User: An arginine on one of the target's helices stands out at this site, with antibody loops gathered around it. The target is a DUF4248 domain-containing protein from Bacteroides, possibly just one domain of it, and the binder is an antibody Fv.

Target: MITTTEEPAFLIRSYGKGELAALYLPHLHPRSALASFNDWIGRFPGLGTALQQAGLAANARRYTPAQVKLIVGALGEP

Starting design: VH: QVQLVQSGAEVKKPGASVKVSCKASGYDFDDDYFHWVRQAPGQGLEWMGEIYFEDGTTNYNEKFKSRVTMTRDTSTSTVYMELSSLRSEDTAVYYCARDPLTTNSVLWGQGTTVTVSS VL: DIQMTQSPSSLSASVGDRVTITCRASQGIDSFLAWYQQKPGKAPKLLIYSASSLETGVPSRFSGSGSGTDFTFTISSLQPEDIATYYCQQRYSIVLTFGQGTKLEIK

This is the structural model for those sequences.
Amino acid sequence: MITTTEEPAFLIRSYGKGELAALYLPHLHPRSALASFNDWIGRFPGLGTALQQAGLAANARRYTPAQVKLIVGALGEP
Amino acid sequence: QVQLVQSGAEVKKPGASVKVSCKASGYDFDDDYFHWVRQAPGQGLEWMGEIYFEDGTTNYNEKFKSRVTMTRDTSTSTVYMELSSLRSEDTAVYYCARDPLTTNSVLWGQGTTVTVSS
Amino acid sequence: DIQMTQSPSSLSASVGDRVTITCRASQGIDSFLAWYQQKPGKAPKLLIYSASSLETGVPSRFSGSGSGTDFTFTISSLQPEDIATYYCQQRYSIVLTFGQGTKLEIK
Repeated sequence: MITTTEEPAFLIRSYGKGELAALYLPHLHPRSALASFNDWIGRFPGLGTALQQAGLAANARRYTPAQVKLIVGALGEP
Repeated sequence: QVQLVQSGAEVKKPGASVKVSCKASGYDFDDDYFHWVRQAPGQGLEWMGEIYFEDGTTNYNEKFKSRVTMTRDTSTSTVYMELSSLRSEDTAVYYCARDPLTTNSVLWGQGTTVTVSS
Repeated sequence: DIQMTQSPSSLSASVGDRVTITCRASQGIDSFLAWYQQKPGKAPKLLIYSASSLETGVPSRFSGSGSGTDFTFTISSLQPEDIATYYCQQRYSIVLTFGQGTKLEIK
């Protein structure tokens, strides 16, 4: 039996928008990370529309697990 | 109608500690960073650090990291900055500032004068 | 830490003049720069974020530009109420830093 050291895994769950952005861009200040993250989502073909169809409101502060799954599917895991 | 009200002026001796409070009135602080910025007489602004209100996570300016502690109390909507081992060069006005992640509206407290003298 | 150097340290100008202040970062900070105004005896007020975006309620005579390491703040037509010290602040890194400030006086 071979045992391995596990790295922390990214979990599909609800995240604050800033919380998720900081996972993708941990070297930036959280405000700057969120600004860049929003730009990435806006530029990825079809992602904005998919998020709307999954219930994301324009003024939402958080992503649902379904929305996080869409983001990770498009951008990869952080 | 959000306001930040800071505690009153403090006079301290070298070697003492000071704890400044910053009470936020209003609601919806979960995604808010609160910054502490100081300004010595006749000098510029100096960022000391920040605290994320939801979980209490802090980031400190390395200059102050060994002497500063920032905390918050969610039940009173108050953030605190404690600076230990005070020196005369710590004489300054200390500001708190509320910085919500989802808007660009940065709100500042009125400032707290801390004087460190023998 | 990222050092921010403002120029000039002080200046005097007449009402109606175009005023320009520069800010230089010690490393690239993309467009993650803010400009603050501080009037005597008052807390700072955010004017510009993300190098060029005006905060709500800020008069259109204020503007900012630049990216990377070199940034410019401009008042297109100076007004008497613009007497203040102006600070840039980088928001790129986890540790934020201000420039040393530019004191603006009216002749």

How do they meet?

Reply: All structures and outcomes here are computed predictions, with no assay behind them. Numbering runs sequentially along each chain. Binder residues are marked HC (heavy chain) or LC (light chain), and unmarked residues belong to the target.

That arginine, Arg31, forms a salt bridge with HC Asp99 in CDR-H3. Beside it, Pro30 meets HC Tyr33 and HC Leu101, while the light chain lies against Leu28, His29 and Ser32. On a separate target loop, Arg61 pairs with HC Asp31. This design is the first incumbent, meaning the best so far, and each step is made on the incumbent and compared with it.

User: Does HC p.Asp28His improve binding, or is it a liability?

Reply: Neither; it's predicted to be neutral. This CDR-H1 position makes no steady target contact as either aspartate or histidine, so there seems little to gain or lose. The starting design stays.

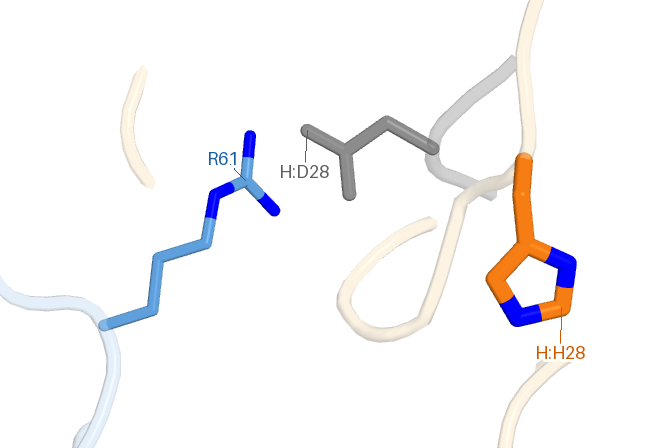
HC p.Asp28His near target Arg61, with the old side chain gray, the new one orange and the target blue. Each close-up shows one of several predicted models, with close polar atoms joined by dashes; the text follows the consensus of the predictions, so the two can differ.

User: Were the binder to carry HC p.Asp99Ser, how would it fare?

Reply: Likely on par with the incumbent. The salt bridge to Arg31 becomes a hydrogen bond from serine, which suggests that a neutral polar partner can serve here. HC Asp99 remains.

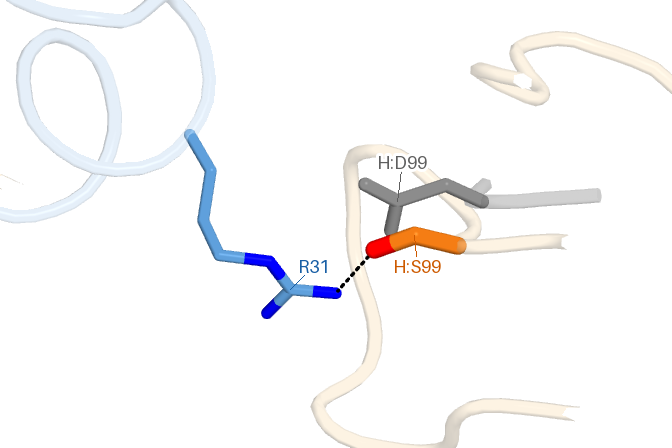
HC p.Asp99Ser beside target Arg31.

User: Does HC p.Asp99Gly/HC p.Leu101Phe/LC p.Ile94Val do anything to binding?

Reply: Yes, it's predicted to weaken it, and is dropped. Glycine removes the side chain pairing with Arg31, phenylalanine adds bulk where leucine fits against Pro30 and Arg31, and valine shortens a CDR-L3 residue that only grazes the target. The variant has no reliable modelled placement, so its contacts are unknown and blame can't be assigned.

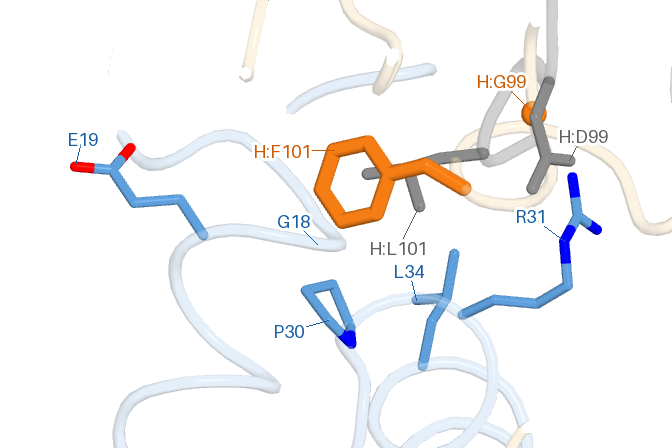
HC p.Asp99Gly/HC p.Leu101Phe overlaid on the incumbent's pose, with target Gly18, Glu19, Pro30, Arg31 and Leu34.

User: Is HC p.Tyr52Lys a gain or a loss?

Reply: A predicted gain, and the new incumbent. The CDR-H2 tyrosine has no lasting contact, and lysine only brushes Glu19, though their opposite charges may help. More changes in CDR-H1: HC Asp30 makes a backbone hydrogen bond to Arg61, HC Asp31 bonds to the Gly18 backbone, and HC Asp32 forms a salt bridge with Arg61. HC Asn104 loses its hydrogen bond to Arg31. The benefit may be largely indirect.

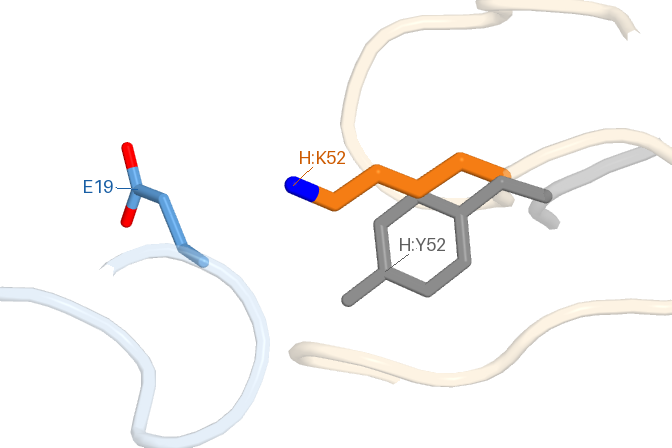
HC p.Tyr52Lys near target Glu19.

User: Could LC p.Ile94Lys give a tighter hold?

Reply: No, the modelled hold stays similar. Isoleucine skims the stretch from Pro26 to Pro30, whereas lysine hydrogen-bonds to the Pro26 backbone and rests on Leu28. Meanwhile HC Glu54 loses a salt bridge with Arg62, perhaps cancelling the benefit. The mutation isn't kept.

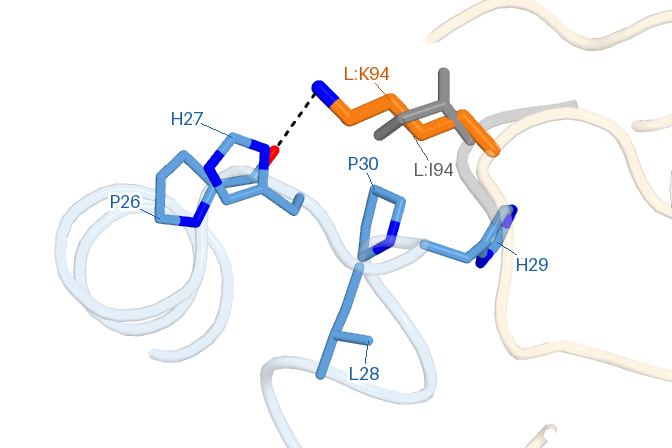
LC p.Ile94Lys along target residues Pro26 to Pro30.

User: Does HC p.Leu101Gly/LC p.Tyr92His/LC p.Ile94Glu strengthen binding?

Reply: No, predicted binding gets far weaker, so the incumbent stands. Glycine strips away the leucine covering Pro30 and Arg31, histidine replaces the tyrosine lying on Leu28, and glutamate puts a charge beside that same target loop. Lost nonpolar contact is a plausible cause, but no dependable arrangement of the complex emerges, and the mutations can't be judged separately.

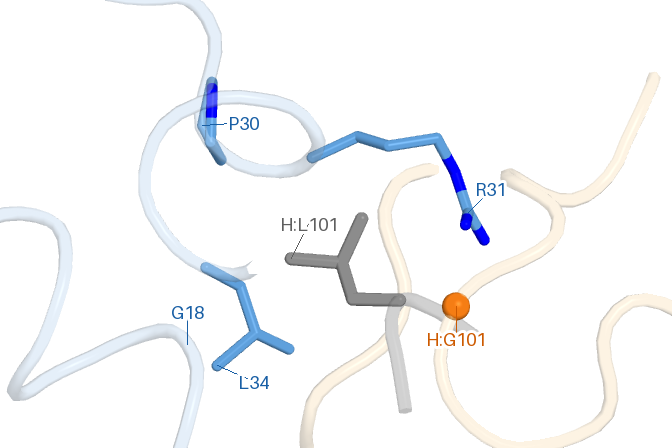
HC p.Leu101Gly overlaid on the incumbent's pose, with target Gly18, Pro30, Arg31 and Leu34.

User: Is LC p.Phe32Gln an improvement or a liability?

Reply: A large predicted liability, and it's discarded. In the incumbent, this CDR-L1 ring sits against Leu28 and Ser32. With glutamine, the antibody can't be placed on the target with confidence. Since nothing else is mutated, the broad nonpolar face of the ring appears to matter, and a flexible polar amide seems a poor substitute.

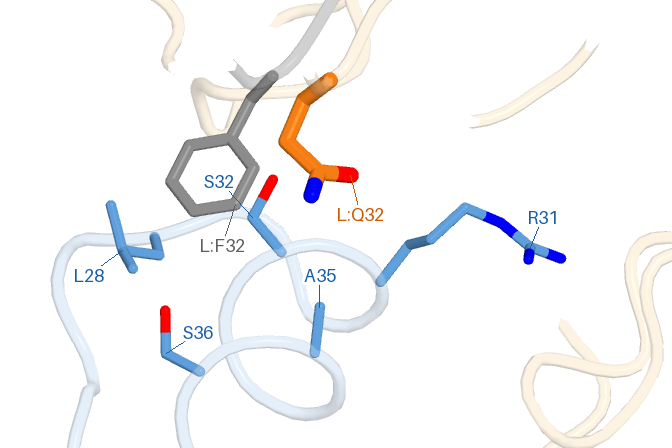
LC p.Phe32Gln with target Leu28, Arg31, Ser32, Ala35 and Ser36.

User: How would the binder fare with LC p.Arg91Asn?

Reply: Likely better than the incumbent, which it replaces. The CDR-L3 arginine presses against Arg31, putting like charges together. Asparagine presumably relieves that repulsion, and it keeps the backbone hydrogen bond to Ser32. CDR-H3 also gains backbone hydrogen bonds, from HC Pro100 to Arg61 and from HC Leu101 to Arg31.

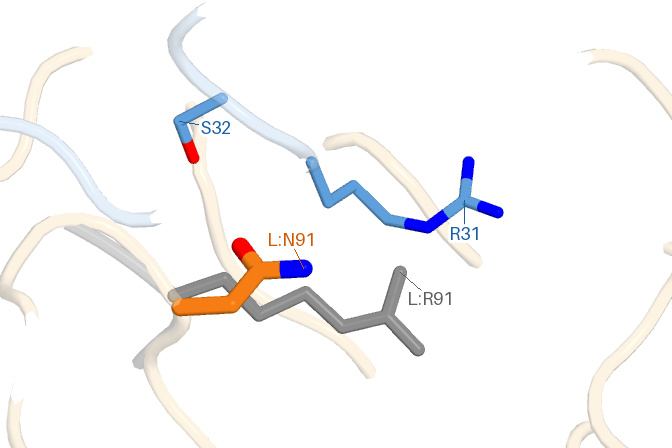
LC p.Arg91Asn beside target Arg31 and Ser32.

User: Does HC p.Tyr27Phe/LC p.Asn91Val/LC p.Ser93Gly have any effect?

Reply: Yes, it strengthens predicted binding, and all three mutations carry forward. LC Val91 keeps the backbone bond to Ser32 and adds packing against Arg31, whose side chain has a nonpolar stem that can suit valine. HC position 27 has no steady contact before or after, and LC position 93 goes from grazing His27 and His29 to grazing only His29. Valine is the most visible explanation, but this step doesn't isolate it.

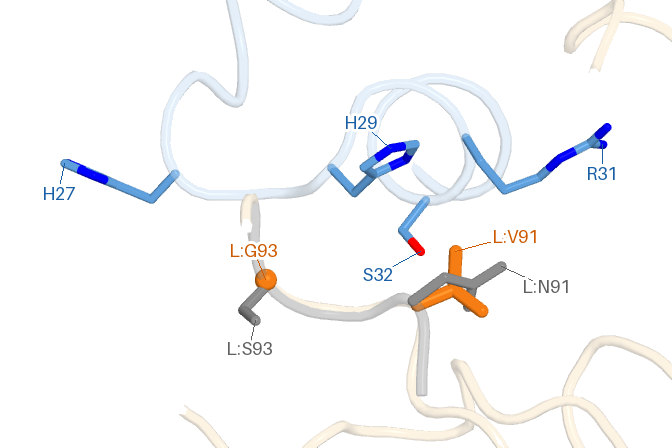
LC p.Asn91Val/LC p.Ser93Gly with target His27, His29, Arg31 and Ser32.

User: Would you call HC p.Tyr33Leu a gain or a loss?

Reply: Seemingly neither; the prediction is a wash. Leucine lies against Pro30 as tyrosine does, so an aromatic ring seems optional at this CDR-H1 position. Elsewhere, HC Glu54 comes near the like-charged Glu19, and HC Leu101 loses its backbone bond to Arg31. HC Tyr33 stays.

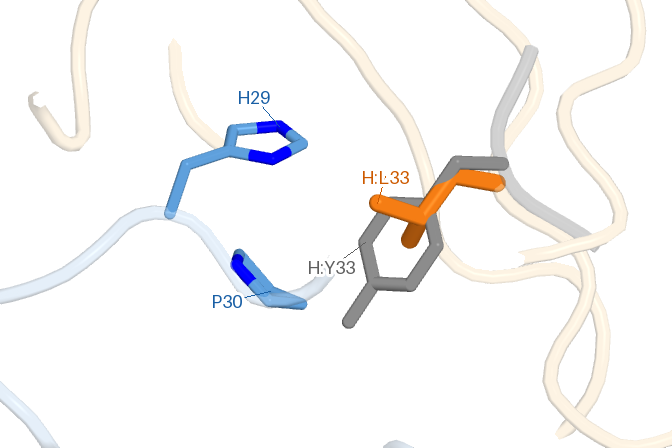
HC p.Tyr33Leu beside target His29 and Pro30.

User: Could LC p.Val91Glu/LC p.Leu96Ile tighten the hold?

Reply: No, a looser hold is predicted, and neither is kept. Glutamate might look like a natural partner for Arg31, but it packs against Arg31 and His29 without forming a salt bridge. The backbone bond to Ser32 persists, and isoleucine meets His29 as leucine does in CDR-L3. Enclosing an unpaired charge could be costly, though the altered branching at LC position 96 could also be responsible.

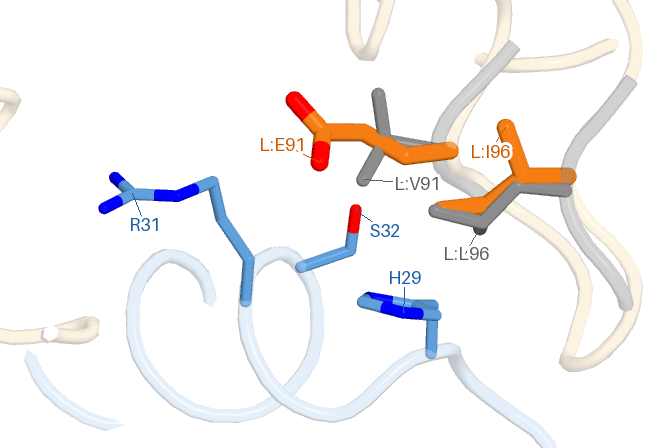
LC p.Val91Glu/LC p.Leu96Ile with target His29, Arg31 and Ser32.

User: Does LC p.Tyr92Phe strengthen the binder's grip?

Reply: No, predicted binding stays roughly where it is. Both rings rest on Leu28, and the hydrogen bond between this residue's backbone and that of His29 survives. The hydroxyl apparently adds little. The incumbent keeps its tyrosine.

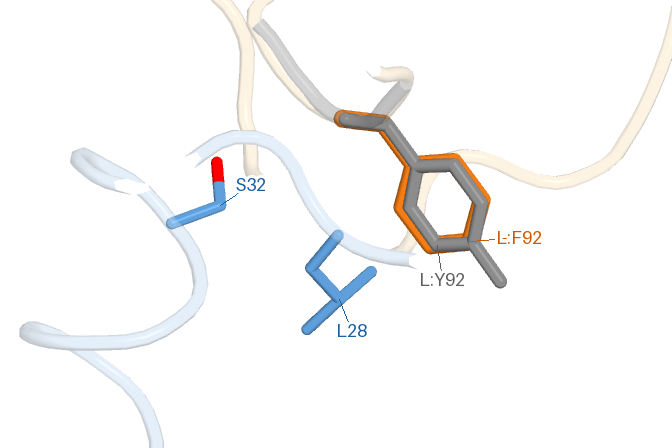
LC p.Tyr92Phe with target Leu28 and Ser32.

User: Does HC p.Asp31Glu/LC p.Ile94His improve binding, or is it a liability?

Reply: It improves predicted binding and becomes the incumbent. LC His94 hydrogen-bonds to the backbone of Pro26 and Leu28, a loop that isoleucine barely reaches. HC Glu31 keeps the aspartate's contact with Gly16 and its bonds to the Lys17 and Gly18 backbone, but gives up packing on Gly18 and approaches the like-charged Glu19. HC Asp30 also stops packing against Arg62. The histidine's bonds look the likelier source of the gain, although the mutations arrive together.

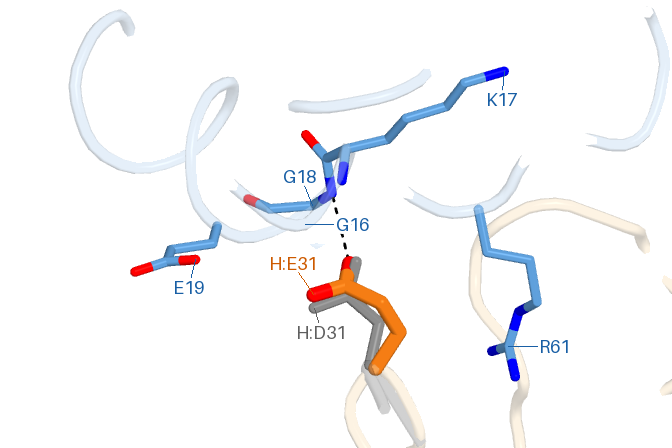
HC p.Asp31Glu with target Gly16, Lys17, Gly18, Glu19 and Arg61.

User: With HC p.Thr102Asn/LC p.Val91Trp/LC p.Leu96Met, how would the binder compare?

Reply: Likely far worse than the incumbent, which stays. In CDR-H3, threonine packs against Lys17 and Arg61 and hydrogen-bonds to Arg61; asparagine trades all that for a backbone bond to Arg31, while HC Leu101 loses its own. Tryptophan keeps valine's contacts with His29, Arg31 and Ser32, and methionine still meets His29. Losing the threonine's contacts or crowding the site with tryptophan could each contribute.

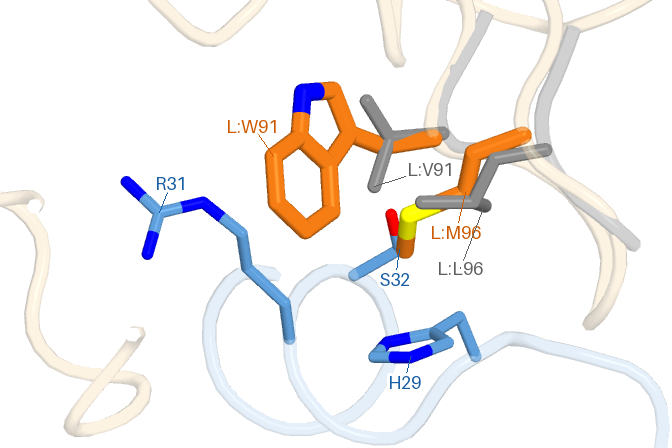
LC p.Val91Trp/LC p.Leu96Met with target His29, Arg31 and Ser32.

User: Does HC p.Glu31Leu do anything at all?

Reply: Not really, it's neutral in the prediction. Leucine gives up the bonds to the Lys17 and Gly18 backbone, but escapes the charge conflict with Glu19 and lies against Gly16, Arg61 and Arg62. Also lost are HC Asp30's salt bridge with Arg62, HC Thr102's hydrogen bond to Arg61 and LC Val91's contact with His29. The changes seem to balance, and HC Glu31 remains.

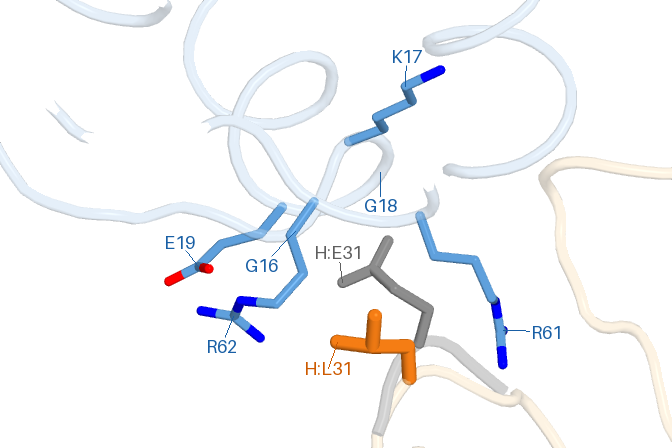
HC p.Glu31Leu with target Gly16 to Glu19, Arg61 and Arg62.

User: Is LC p.Phe32Leu a gain or a loss, in your view?

Reply: A predicted loss, so phenylalanine stays. Leucine still touches Ser32 but no longer reaches Leu28. LC Val91 loses its packing on His29 and Arg31, and HC Thr102 its bond to Arg61, while HC Glu50 gains packing on His29 and LC His94 on Leu28. Taken with the larger setback for glutamine, this suggests that nonpolar character helps, but the ring's size and shape matter too.

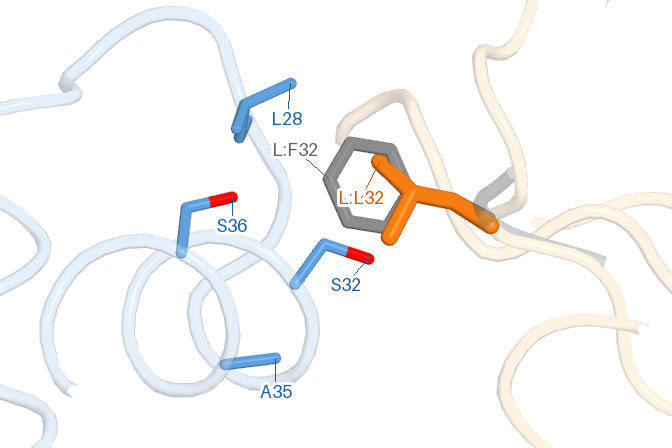
LC p.Phe32Leu with target Leu28, Ser32, Ala35 and Ser36.

User: Could LC p.Gly93Ser give a tighter hold?

Reply: No, the computed hold stays similar. Glycine skims His27 and His29, serine skims only His29, and LC His94 picks up contact with Leu28. Since restoring the original serine changes so little, glycine probably isn't behind the earlier gain it shares in. It stays in the incumbent nonetheless.

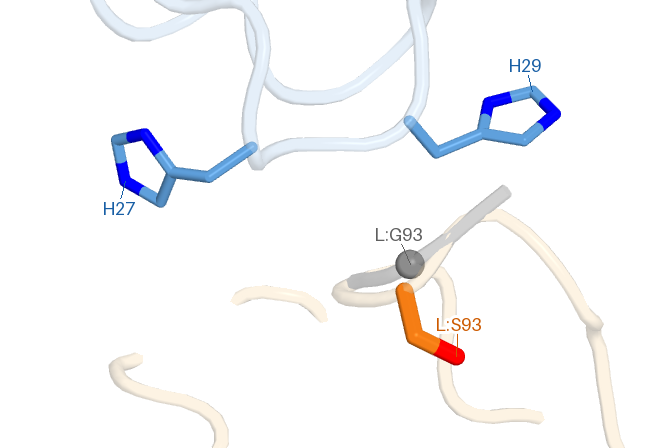
LC p.Gly93Ser near target His27 and His29.

User: Does HC p.Tyr33Trp/LC p.Tyr92His/LC p.Gly93Arg strengthen binding?

Reply: No, predicted binding gets weaker, and the set is rejected. Tryptophan still meets Pro30, and arginine only brushes His27, Leu28 and His29. LC His92 keeps the backbone bond with His29 and adds one to Ser32, but lacks the tyrosine's packing on Leu28. LC Phe32 loses Leu28 too, LC Val91 loses His29, and LC His94 gives up its Pro26 bond while gaining contact with His29. Uncovering Leu28 is a plausible cause, though no single mutation can be blamed.

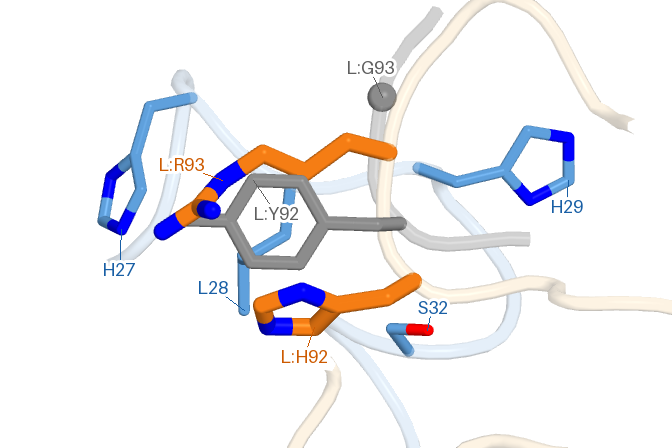
LC p.Tyr92His/LC p.Gly93Arg with target His27, Leu28, His29 and Ser32.

User: Which design comes out best overall?

Reply: The one carrying HC p.Tyr27Phe/HC p.Asp31Glu/HC p.Tyr52Lys/LC p.Arg91Val/LC p.Ser93Gly/LC p.Ile94His. It's predicted to bind far better than the start, with a confidently modelled interface.

Final design: VH: QVQLVQSGAEVKKPGASVKVSCKASGFDFDEDYFHWVRQAPGQGLEWMGEIKFEDGTTNYNEKFKSRVTMTRDTSTSTVYMELSSLRSEDTAVYYCARDPLTTNSVLWGQGTTVTVSS VL: DIQMTQSPSSLSASVGDRVTITCRASQGIDSFLAWYQQKPGKAPKLLIYSASSLETGVPSRFSGSGSGTDFTFTISSLQPEDIATYYCQQVYGHVLTFGQGTKLEIK

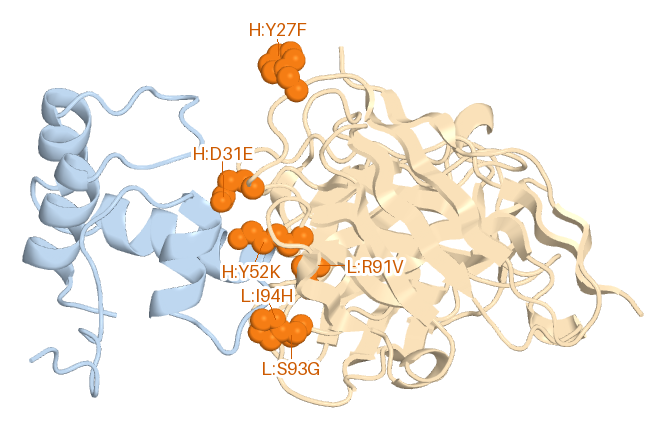
The whole final complex, with the target pale blue, the binder pale orange and side chains that differ from the start as orange spheres.

User: What does this target want from a binder?

Reply: Around Arg31, the predictions favor a polar partner at HC position 99, either aspartate or serine, and a compact, uncharged residue such as valine at LC position 91. HC Leu101 covers Arg31 and Pro30, and is replaced only within combinations that fare worse. Tyrosine or leucine at HC position 33 serves against Pro30.

Around Leu28, they favor aromatic rings: phenylalanine at LC position 32, and tyrosine or phenylalanine at LC position 92. His29 is met by HC Glu50 and LC Leu96. Histidine at LC position 94 bonds to this loop's backbone, though its benefit is seen only alongside another mutation.

Toward Arg61 and Arg62, the favored design presents the acidic HC Asp32 and HC Asp30, along with HC Thr102. Lysine is preferred to tyrosine at HC position 52 near Glu19, while HC position 31 accepts glutamate or leucine.

The predictions argue most clearly against arginine at LC position 91, next to Arg31, and against giving up the ring of LC Phe32. Less certainly, since the evidence comes from combinations, they disfavor glutamate or tryptophan at LC position 91, histidine at LC position 92, and asparagine at HC position 102.